# Reading a minibinder interface on a sigma-70 family protein

The surface at issue is a helical face of the target, with greasy and aromatic side chains in the middle and several acidic ones around them. The target is an RNA polymerase sigma-70 subunit from Paenibacillus, possibly just one domain of it. Sigma factors direct bacterial RNA polymerase to promoters. The binder is a 68-residue minibinder that covers this face with two of its helices, the second and the third.

Structures and outcomes alike were computed, not measured, so real binding could differ from what is described here.

Target: MTPAQLTIAAQKGDAEAFAALMEMHQSRLYRIAYAYLHNEGDALEAIQETTFRAYRKLQKLKEPSYFATWVIRILLNYCADERKRKSRFSHVTEIHEPSGWDRPEDPDLAAAVTGLDRNCKQIIILSYFEGFSLTEVADILEIPTGTVKSRLHRALGQLRDQLETKGDASS

Starting binder: QKFDFEKILEGAESEEDLRKYSRKLFKELRRAARKSGSDPDERSILLRDFYRELIIIFAKTLQKLQKQ

The two are predicted to dock like this:
Amino acid sequence: MTPAQLTIAAQKGDAEAFAALMEMHQSRLYRIAYAYLHNEGDALEAIQETTFRAYRKLQKLKEPSYFATWVIRILLNYCADERKRKSRFSHVTEIHEPSGWDRPEDPDLAAAVTGLDRNCKQIIILSYFEGFSLTEVADILEIPTGTVKSRLHRALGQLRDQLETKGDASS
Amino acid sequence: QKFDFEKILEGAESEEDLRKYSRKLFKELRRAARKSGSDPDERSILLRDFYRELIIIFAKTLQKLQKQ
Repeated sequence: MTPAQLTIAAQKGDAEAFAALMEMHQSRLYRIAYAYLHNEGDALEAIQETTFRAYRKLQKLKEPSYFATWVIRILLNYCADERKRKSRFSHVTEIHEPSGWDRPEDPDLAAAVTGLDRNCKQIIILSYFEGFSLTEVADILEIPTGTVKSRLHRALGQLRDQLETKGDASS
Repeated sequence: QKFDFEKILEGAESEEDLRKYSRKLFKELRRAARKSGSDPDERSILLRDFYRELIIIFAKTLQKLQKQ
């Protein structure tokens, strides 16, 4: 079954279709949530809450083919609320275990992405790691496409600076 | 360790109970996975499979609660 067919079946009350749909996106949702929250437990909790909200709102999704961007928006809304709530207590996000990314192809790049500011990190994660078009990123983040492009340019500059600094520090 | 999450989650009498019990079960599975091994890939697979089962039981239980 295609993702759109699974979405339609889930809208008709098929619990197994809904579970298959969420499982299909679980790794992506985890990567995005971890990038925001910097904590495995918090990221898994965010996925769980996103699942609850998605199921309740699934009947409101008019275009089944947009499920992926739609569910990520739900996740990001949750993560934004949780990051605001936790920001008054957090000085130790960097002491967490290295990112739960299942992408060891370039550990230096993964570390550099973790060090980006929030807006730049969002853009890199959604665009380069999750493969969304700039228009899809703009829809997910609810910002103009021009803003996505400018943030991407800045994010790439920050990444280059971090990777060059790491190579120079070679200690 | 096996978790009888069907029995626990089906005892939920409200959506809030269901969410609360799901959080507790997931936290305990995470602790057990950390204790049993250091392989991140094996831990990820275990949590994914557990999460899938939770979603199915959650959806079925919530449907039942909404019909009552």

On the target, Phe18, Ala19, Met22, Leu44, Phe52 and Tyr55 supply most of the greasy surface. Glu23, Glu40, Glu45 and Glu49 supply negative charge, and Arg56 is a positive spot near one edge. In the starting model, binder helix 2 placed Arg19, Arg23 and Arg34 near the acids and Phe26 against Leu44. Helix 3 set Ile55, Ile56, Phe58, Ala59 and Leu62 on the greasy part, while Arg48 and Arg52 paired with Glu23.

Each candidate below was compared with the parent, the best design so far.

## 1. p.Phe58Met

Predicted affinity for the target after p.Phe58Met: unchanged. The parent stayed as it was. Binder Phe58, on helix 3, had rested against target Phe52 and Tyr55. Met58 kept Phe52, lost Tyr55 and touched Thr51, while binder Leu18 and Leu62 both picked up contact with Phe52. Arg48 lost its packing against Glu23. Methionine is also greasy, which may be why the swap cost little.

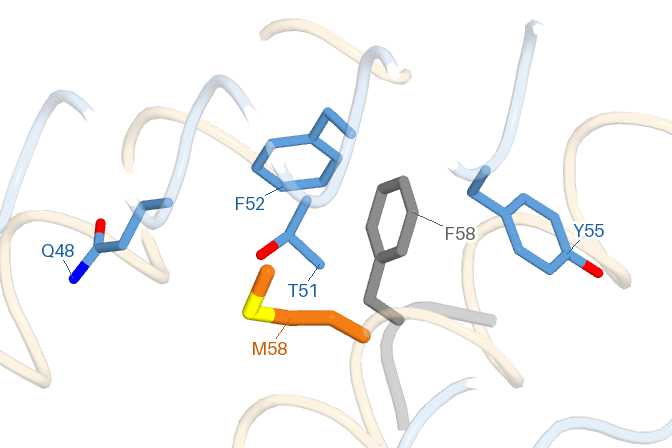
Close-up of p.Phe58Met, with the old side chain gray, the new one orange and target residues Gln48, Thr51, Phe52 and Tyr55 blue. Each close-up shows one of several predicted models, with close polar atoms joined by dashes; the discussion ignores those that don't recur across predictions.

## 2. p.Glu15Asp and p.Arg23Met

Tagged p.Glu15Asp and p.Arg23Met, the binder was now predicted to bind the target less readily, and the parent was kept. Both positions are on helix 2. Glu15 had formed a salt bridge with target Arg56, and Arg23 had formed one with target Glu45. Neither replacement could be placed with confidence. Methionine has no charge to offer Glu45, which probably hurt, but the two changes came together and their shares cannot be separated.

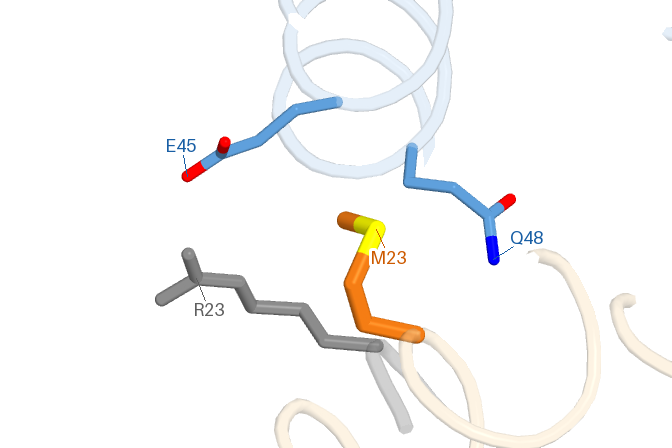
Close-up of p.Arg23Met with target residues Glu45 and Gln48.

## 3. p.Glu15Gln, p.Arg30Asn and p.Arg52Ser

On this prediction, p.Glu15Gln, p.Arg30Asn and p.Arg52Ser together would make binding weaker. The parent remained in place. Glu15 had paired with target Arg56, and Arg52, on helix 3, with target Glu23. Arg30, on helix 2, had lain along Gly41 and Leu44. None of the three new side chains settled into a reliable position. The set removed two charge pairs and shortened a long side chain, a plausible reason for the loss, though no single change can be blamed.

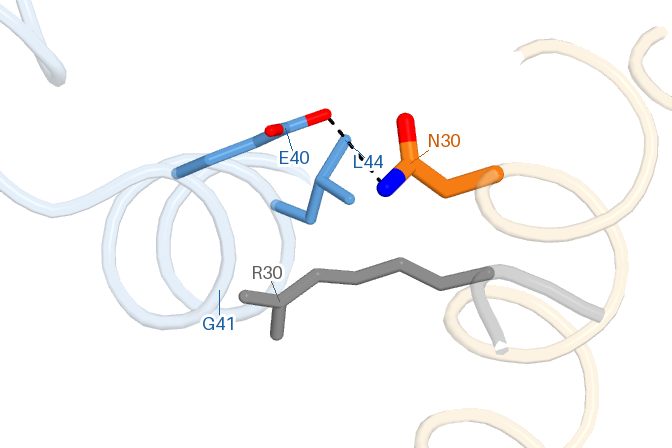
Close-up of p.Arg30Asn with target residues Glu40, Gly41 and Leu44.

## 4. p.Arg48Phe

Honestly, the p.Arg48Phe mutant looked like a wash in the predictions, and the parent was unchanged. Arg48, on helix 3, had bridged to target Glu23 and covered Gln26. Phe48 held on to Gln26 but gave up Glu23. Binder Arg52 also paired with Glu23 in the parent, which may be why losing one of the two arginines mattered little.

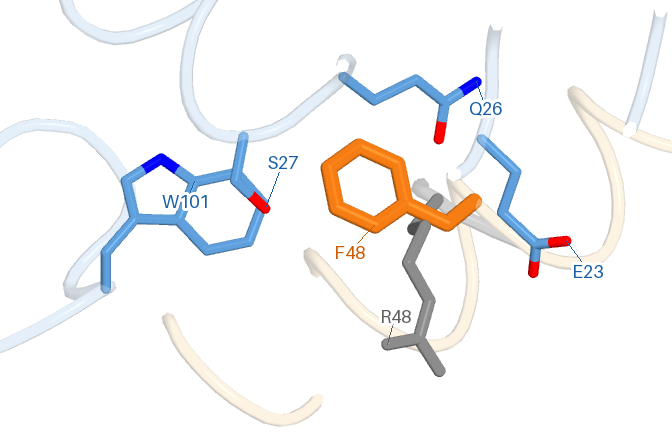
Close-up of p.Arg48Phe with target residues Glu23, Gln26, Ser27 and Trp101.

## 5. p.Leu62Arg

Here p.Leu62Arg lowered predicted binding, so the parent stood. Leu62, near the end of helix 3, had nestled against target Tyr55. Arg62 had no dependable placement. The change put a positive charge where a greasy side chain had been, with target Arg56 nearby, and like charges repel. That is a likely reason for the drop.

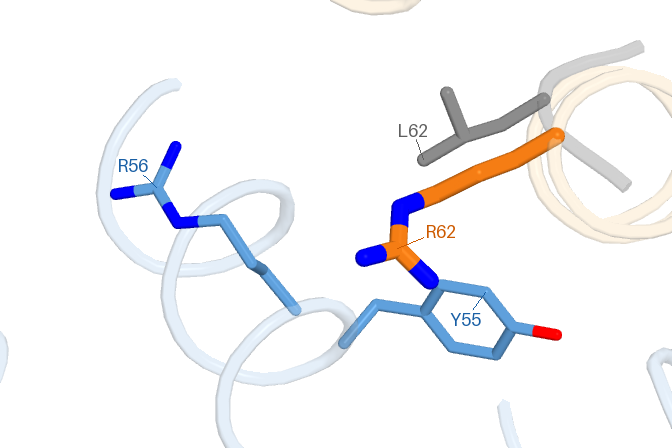
Close-up of p.Leu62Arg with target residues Tyr55 and Arg56.

## 6. p.Leu47Phe

Predicted affinity for the target after p.Leu47Phe: unchanged, with no new parent. Leu47, at the edge of the interface on helix 3, had made only slight contact with target Gln26 and Leu44. Phe47 covered both more firmly and reached Trp101 as well. The contacts don't explain why this extra coverage brought no predicted gain.

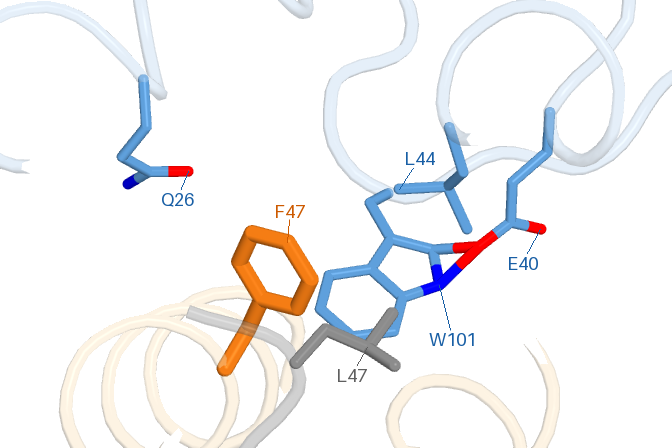
Close-up of p.Leu47Phe with target residues Gln26, Glu40, Leu44 and Trp101.

## 7. p.Ser44Gln

Tagged p.Ser44Gln, the binder was predicted to bind the target as before, and the parent carried on. Ser44, on helix 3, had no steady contact with the target. Gln44 only grazed Tyr30, Ser99 and Trp101. Elsewhere, binder Arg30 gained a hydrogen bond to the backbone of target Gly41, while Arg23 lost its salt bridge with Glu45. Such light contacts would be expected to add little.

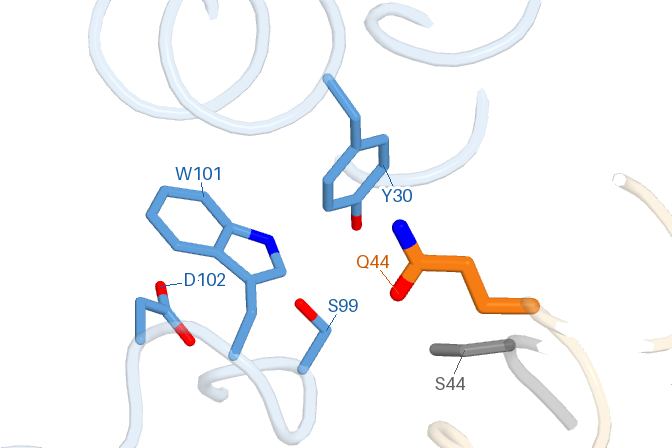
Close-up of p.Ser44Gln with target residues Tyr30, Ser99, Trp101 and Asp102.

## 8. p.Arg19Tyr

On this prediction, p.Arg19Tyr would make binding stronger, and this candidate became the parent. Arg19, on helix 2, had paired with target Glu49 and lain against Phe52, but it also sat close to Arg56, another positive charge. Tyr19 gave up the salt bridge and kept Phe52. Binder Phe26 now reached Phe52 too, and Arg30 bonded to Gln48, although Arg23 lost its bridge to Glu45. Removing the clash of like charges while offering an aromatic ring to Phe52 is a reasonable explanation.

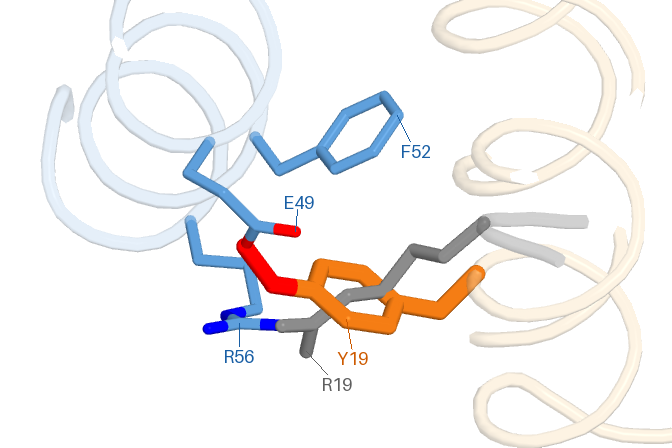
Close-up of p.Arg19Tyr with target residues Glu49, Phe52 and Arg56.

## 9. p.Ile55Arg

Honestly, the p.Ile55Arg mutant looked like a large step backward in the predictions, and the parent with Tyr19 was retained. Ile55, on helix 3, had been set against target Phe18, Ala19 and Thr51. Arg55 could not be positioned reliably. A long, charged side chain is poorly suited to a mostly greasy contact, which probably accounts for the size of the loss.

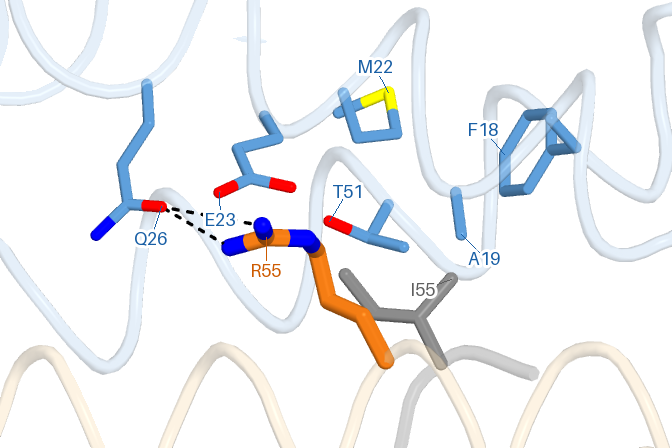
Close-up of p.Ile55Arg with target residues Phe18, Ala19, Met22, Glu23, Gln26 and Thr51.

## 10. p.Leu62Tyr

Here p.Leu62Tyr raised predicted binding, and the change was carried forward. Leu62 had touched target Tyr55 alone. Tyr62 kept that contact and extended to Arg56. An uncharged aromatic ring can lie against both tyrosine and arginine, whereas the arginine tried earlier at this position brought a like charge towards Arg56. That contrast may explain the two results.

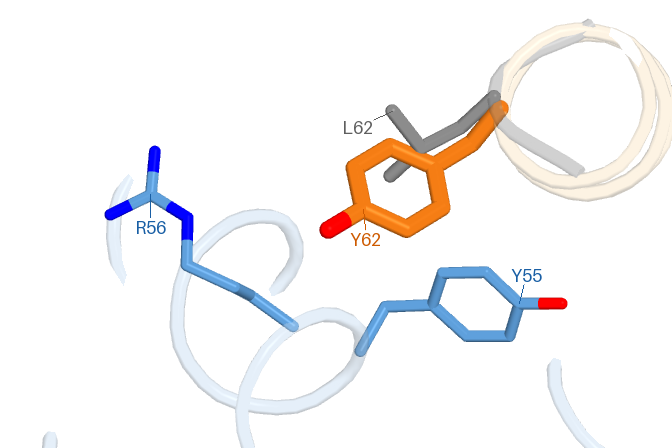
Close-up of p.Leu62Tyr with target residues Tyr55 and Arg56.

## 11. p.Ser44Lys

Predicted affinity for the target after p.Ser44Lys: unchanged, so the parent was not replaced. Ser44 still had no steady partner. Lys44 formed a salt bridge with target Asp102, yet this made no predicted difference. Charge pairs exposed to water often add little, which may be the case here.

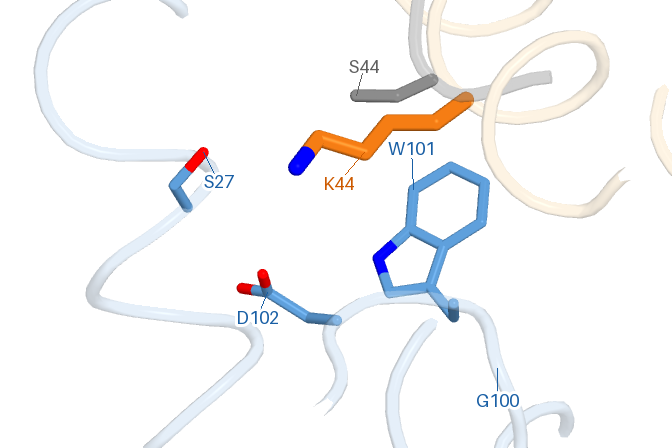
Close-up of p.Ser44Lys with target residues Ser27, Gly100, Trp101 and Asp102.

## 12. p.Gln63Asn

Tagged p.Gln63Asn, the binder was now predicted to bind the target more readily, and it became the parent. Gln63, near the end of helix 3, had made hydrogen bonds to the backbone of target Gly13 and to Tyr55. Asn63 kept both and traded packing against Gly13 for packing against Tyr55. Asparagine has the same amide group on a shorter chain, so it may make these bonds with less flexibility to give up.

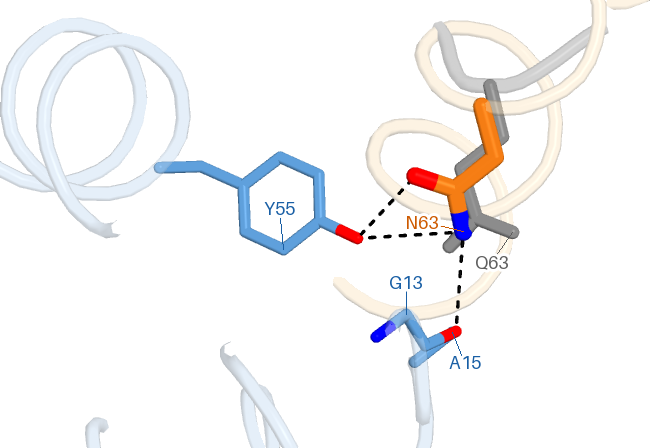
Close-up of p.Gln63Asn with target residues Gly13, Ala15 and Tyr55.

## 13. p.Phe58Tyr and p.Lys60Gln

On this prediction, p.Phe58Tyr and p.Lys60Gln together would make binding weaker, and the parent was left alone. Both are on helix 3. Phe58 had touched target Phe52 and Tyr55, and Tyr58 kept only Phe52. Gln60 still lay on Ala15, as Lys60 had. On helix 2, Tyr19 gained a hydrogen bond and packing with Glu49, and Arg23 exchanged packing on Glu49 for a salt bridge with Glu45. The lost Tyr55 contact may have contributed, but the pair was not tested apart.

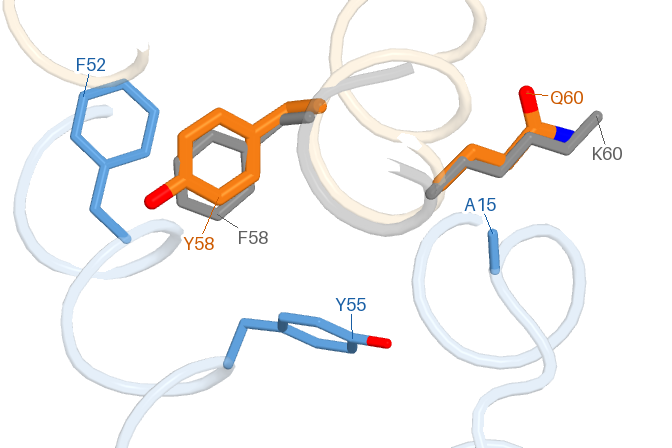
Close-up of p.Phe58Tyr and p.Lys60Gln with target residues Ala15, Phe52 and Tyr55.

## 14. p.Ser22Tyr, p.Tyr51Phe and p.Phe58Met

Honestly, the p.Ser22Tyr, p.Tyr51Phe and p.Phe58Met mutant looked like an improvement in the predictions, and all three changes entered the parent. On helix 2, Ser22 had touched only target Phe52. Tyr22 kept it, covered Gln48 and hydrogen-bonded to that residue's backbone. On helix 3, Phe51 held Gln26 and added Ile47 and Gln48, while Met58 kept both Phe52 and Tyr55. Some contacts of Arg23, Phe26 and Arg30 were lost. The larger aromatic at position 22 may have helped, but the credit cannot be divided. Methionine at 58 had been neutral alone in the starting design.

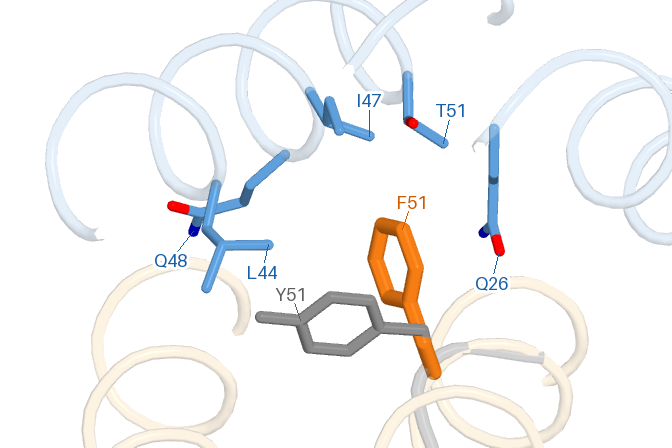
Close-up of p.Tyr51Phe with target residues Gln26, Leu44, Ile47, Gln48 and Thr51.

## 15. p.Ala59Ile

Here p.Ala59Ile lowered predicted binding, and the parent was kept. Ala59, on helix 3, had fitted against target Ala15 and Tyr55. Ile59 kept both and added Phe18, while binder Phe51 lost Ile47. More contact therefore did not bring a better prediction. The extra bulk may have strained a close fit.

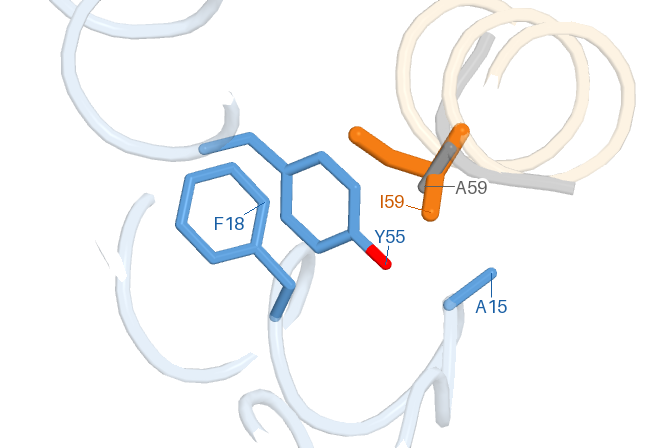
Close-up of p.Ala59Ile with target residues Ala15, Phe18 and Tyr55.

## 16. p.Ala59Leu

Predicted affinity for the target after p.Ala59Leu: sharply reduced, leaving the parent as before. Unlike Ala59, which sat against target Ala15 and Tyr55, Leu59 had no trustworthy placement. Leucine is greasy, so polarity is not the obvious problem. As with isoleucine, size is the likelier one.

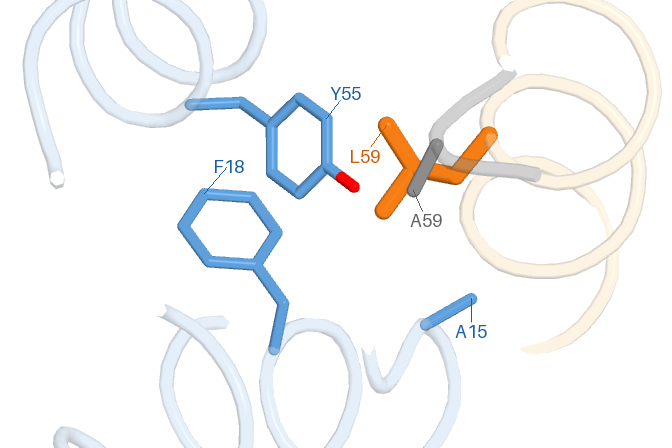
Close-up of p.Ala59Leu with target residues Ala15, Phe18 and Tyr55.

## 17. p.Phe26Ser and p.Ala33Val

Tagged p.Phe26Ser and p.Ala33Val, the binder was predicted to bind the target more readily, and both changes were adopted. Both are on helix 2. Phe26 had covered target Leu44 and Gln48, and Ser26 kept only Gln48. Position 33 had no steady target contact before or after. Binder Arg30 gained packing on Glu45 and Gln48 and a hydrogen bond to Gln48. The smaller serine may have left room for Arg30, but the two changes were not separated.

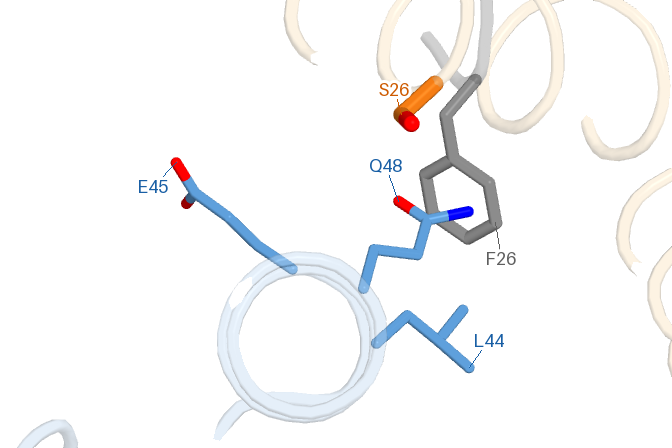
Close-up of p.Phe26Ser with target residues Leu44, Glu45 and Gln48.

## The final design

This last candidate was the best overall, with predicted binding far better than that of the starting design. It differs from the start by p.Arg19Tyr, p.Ser22Tyr, p.Phe26Ser, p.Ala33Val, p.Tyr51Phe, p.Phe58Met, p.Leu62Tyr and p.Gln63Asn.

Final binder: QKFDFEKILEGAESEEDLYKYYRKLSKELRRAVRKSGSDPDERSILLRDFFRELIIIMAKTYNKLQKQ

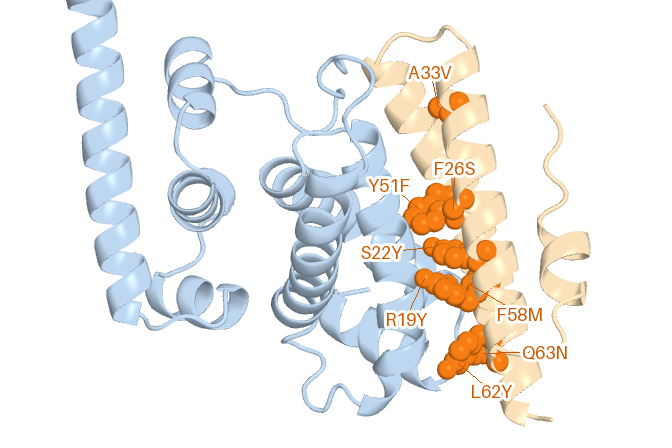
The whole final complex, with the target pale blue, the binder pale orange and the side chains that differ from the start shown as orange spheres.

## What this target wants from a binder

The predictions favor a greasy, closely fitted center on binder helix 3. Position 55 needs an uncharged, greasy side chain such as isoleucine against target Phe18 and Ala19, and arginine there was very costly. Position 59 should stay small, because both larger greasy residues did worse. Position 58 accepts phenylalanine or methionine, while tyrosine is doubtful, having been tested only alongside another change.

Around target Phe52, Tyr55 and Arg56, the predictions favor uncharged aromatics. Tyrosine helped at binder positions 19 and 62, and arginine at 62 did not. Tyrosine at 22 came with a gain it shared with two other changes. At position 63, a short amide suits Gly13 and Tyr55.

Towards the target's acids, positive charge looks useful at binder positions 23, 30 and 52, though those arginines were replaced only in groups. Glu15, facing Arg56, carries the same doubt. Position 48 can lose its charge without a predicted penalty, and neither position 44 nor 47 repaid added contact. The predictions advise against bulk in tight spots, positive charge beside Arg56, and counting contacts as if each were a gain.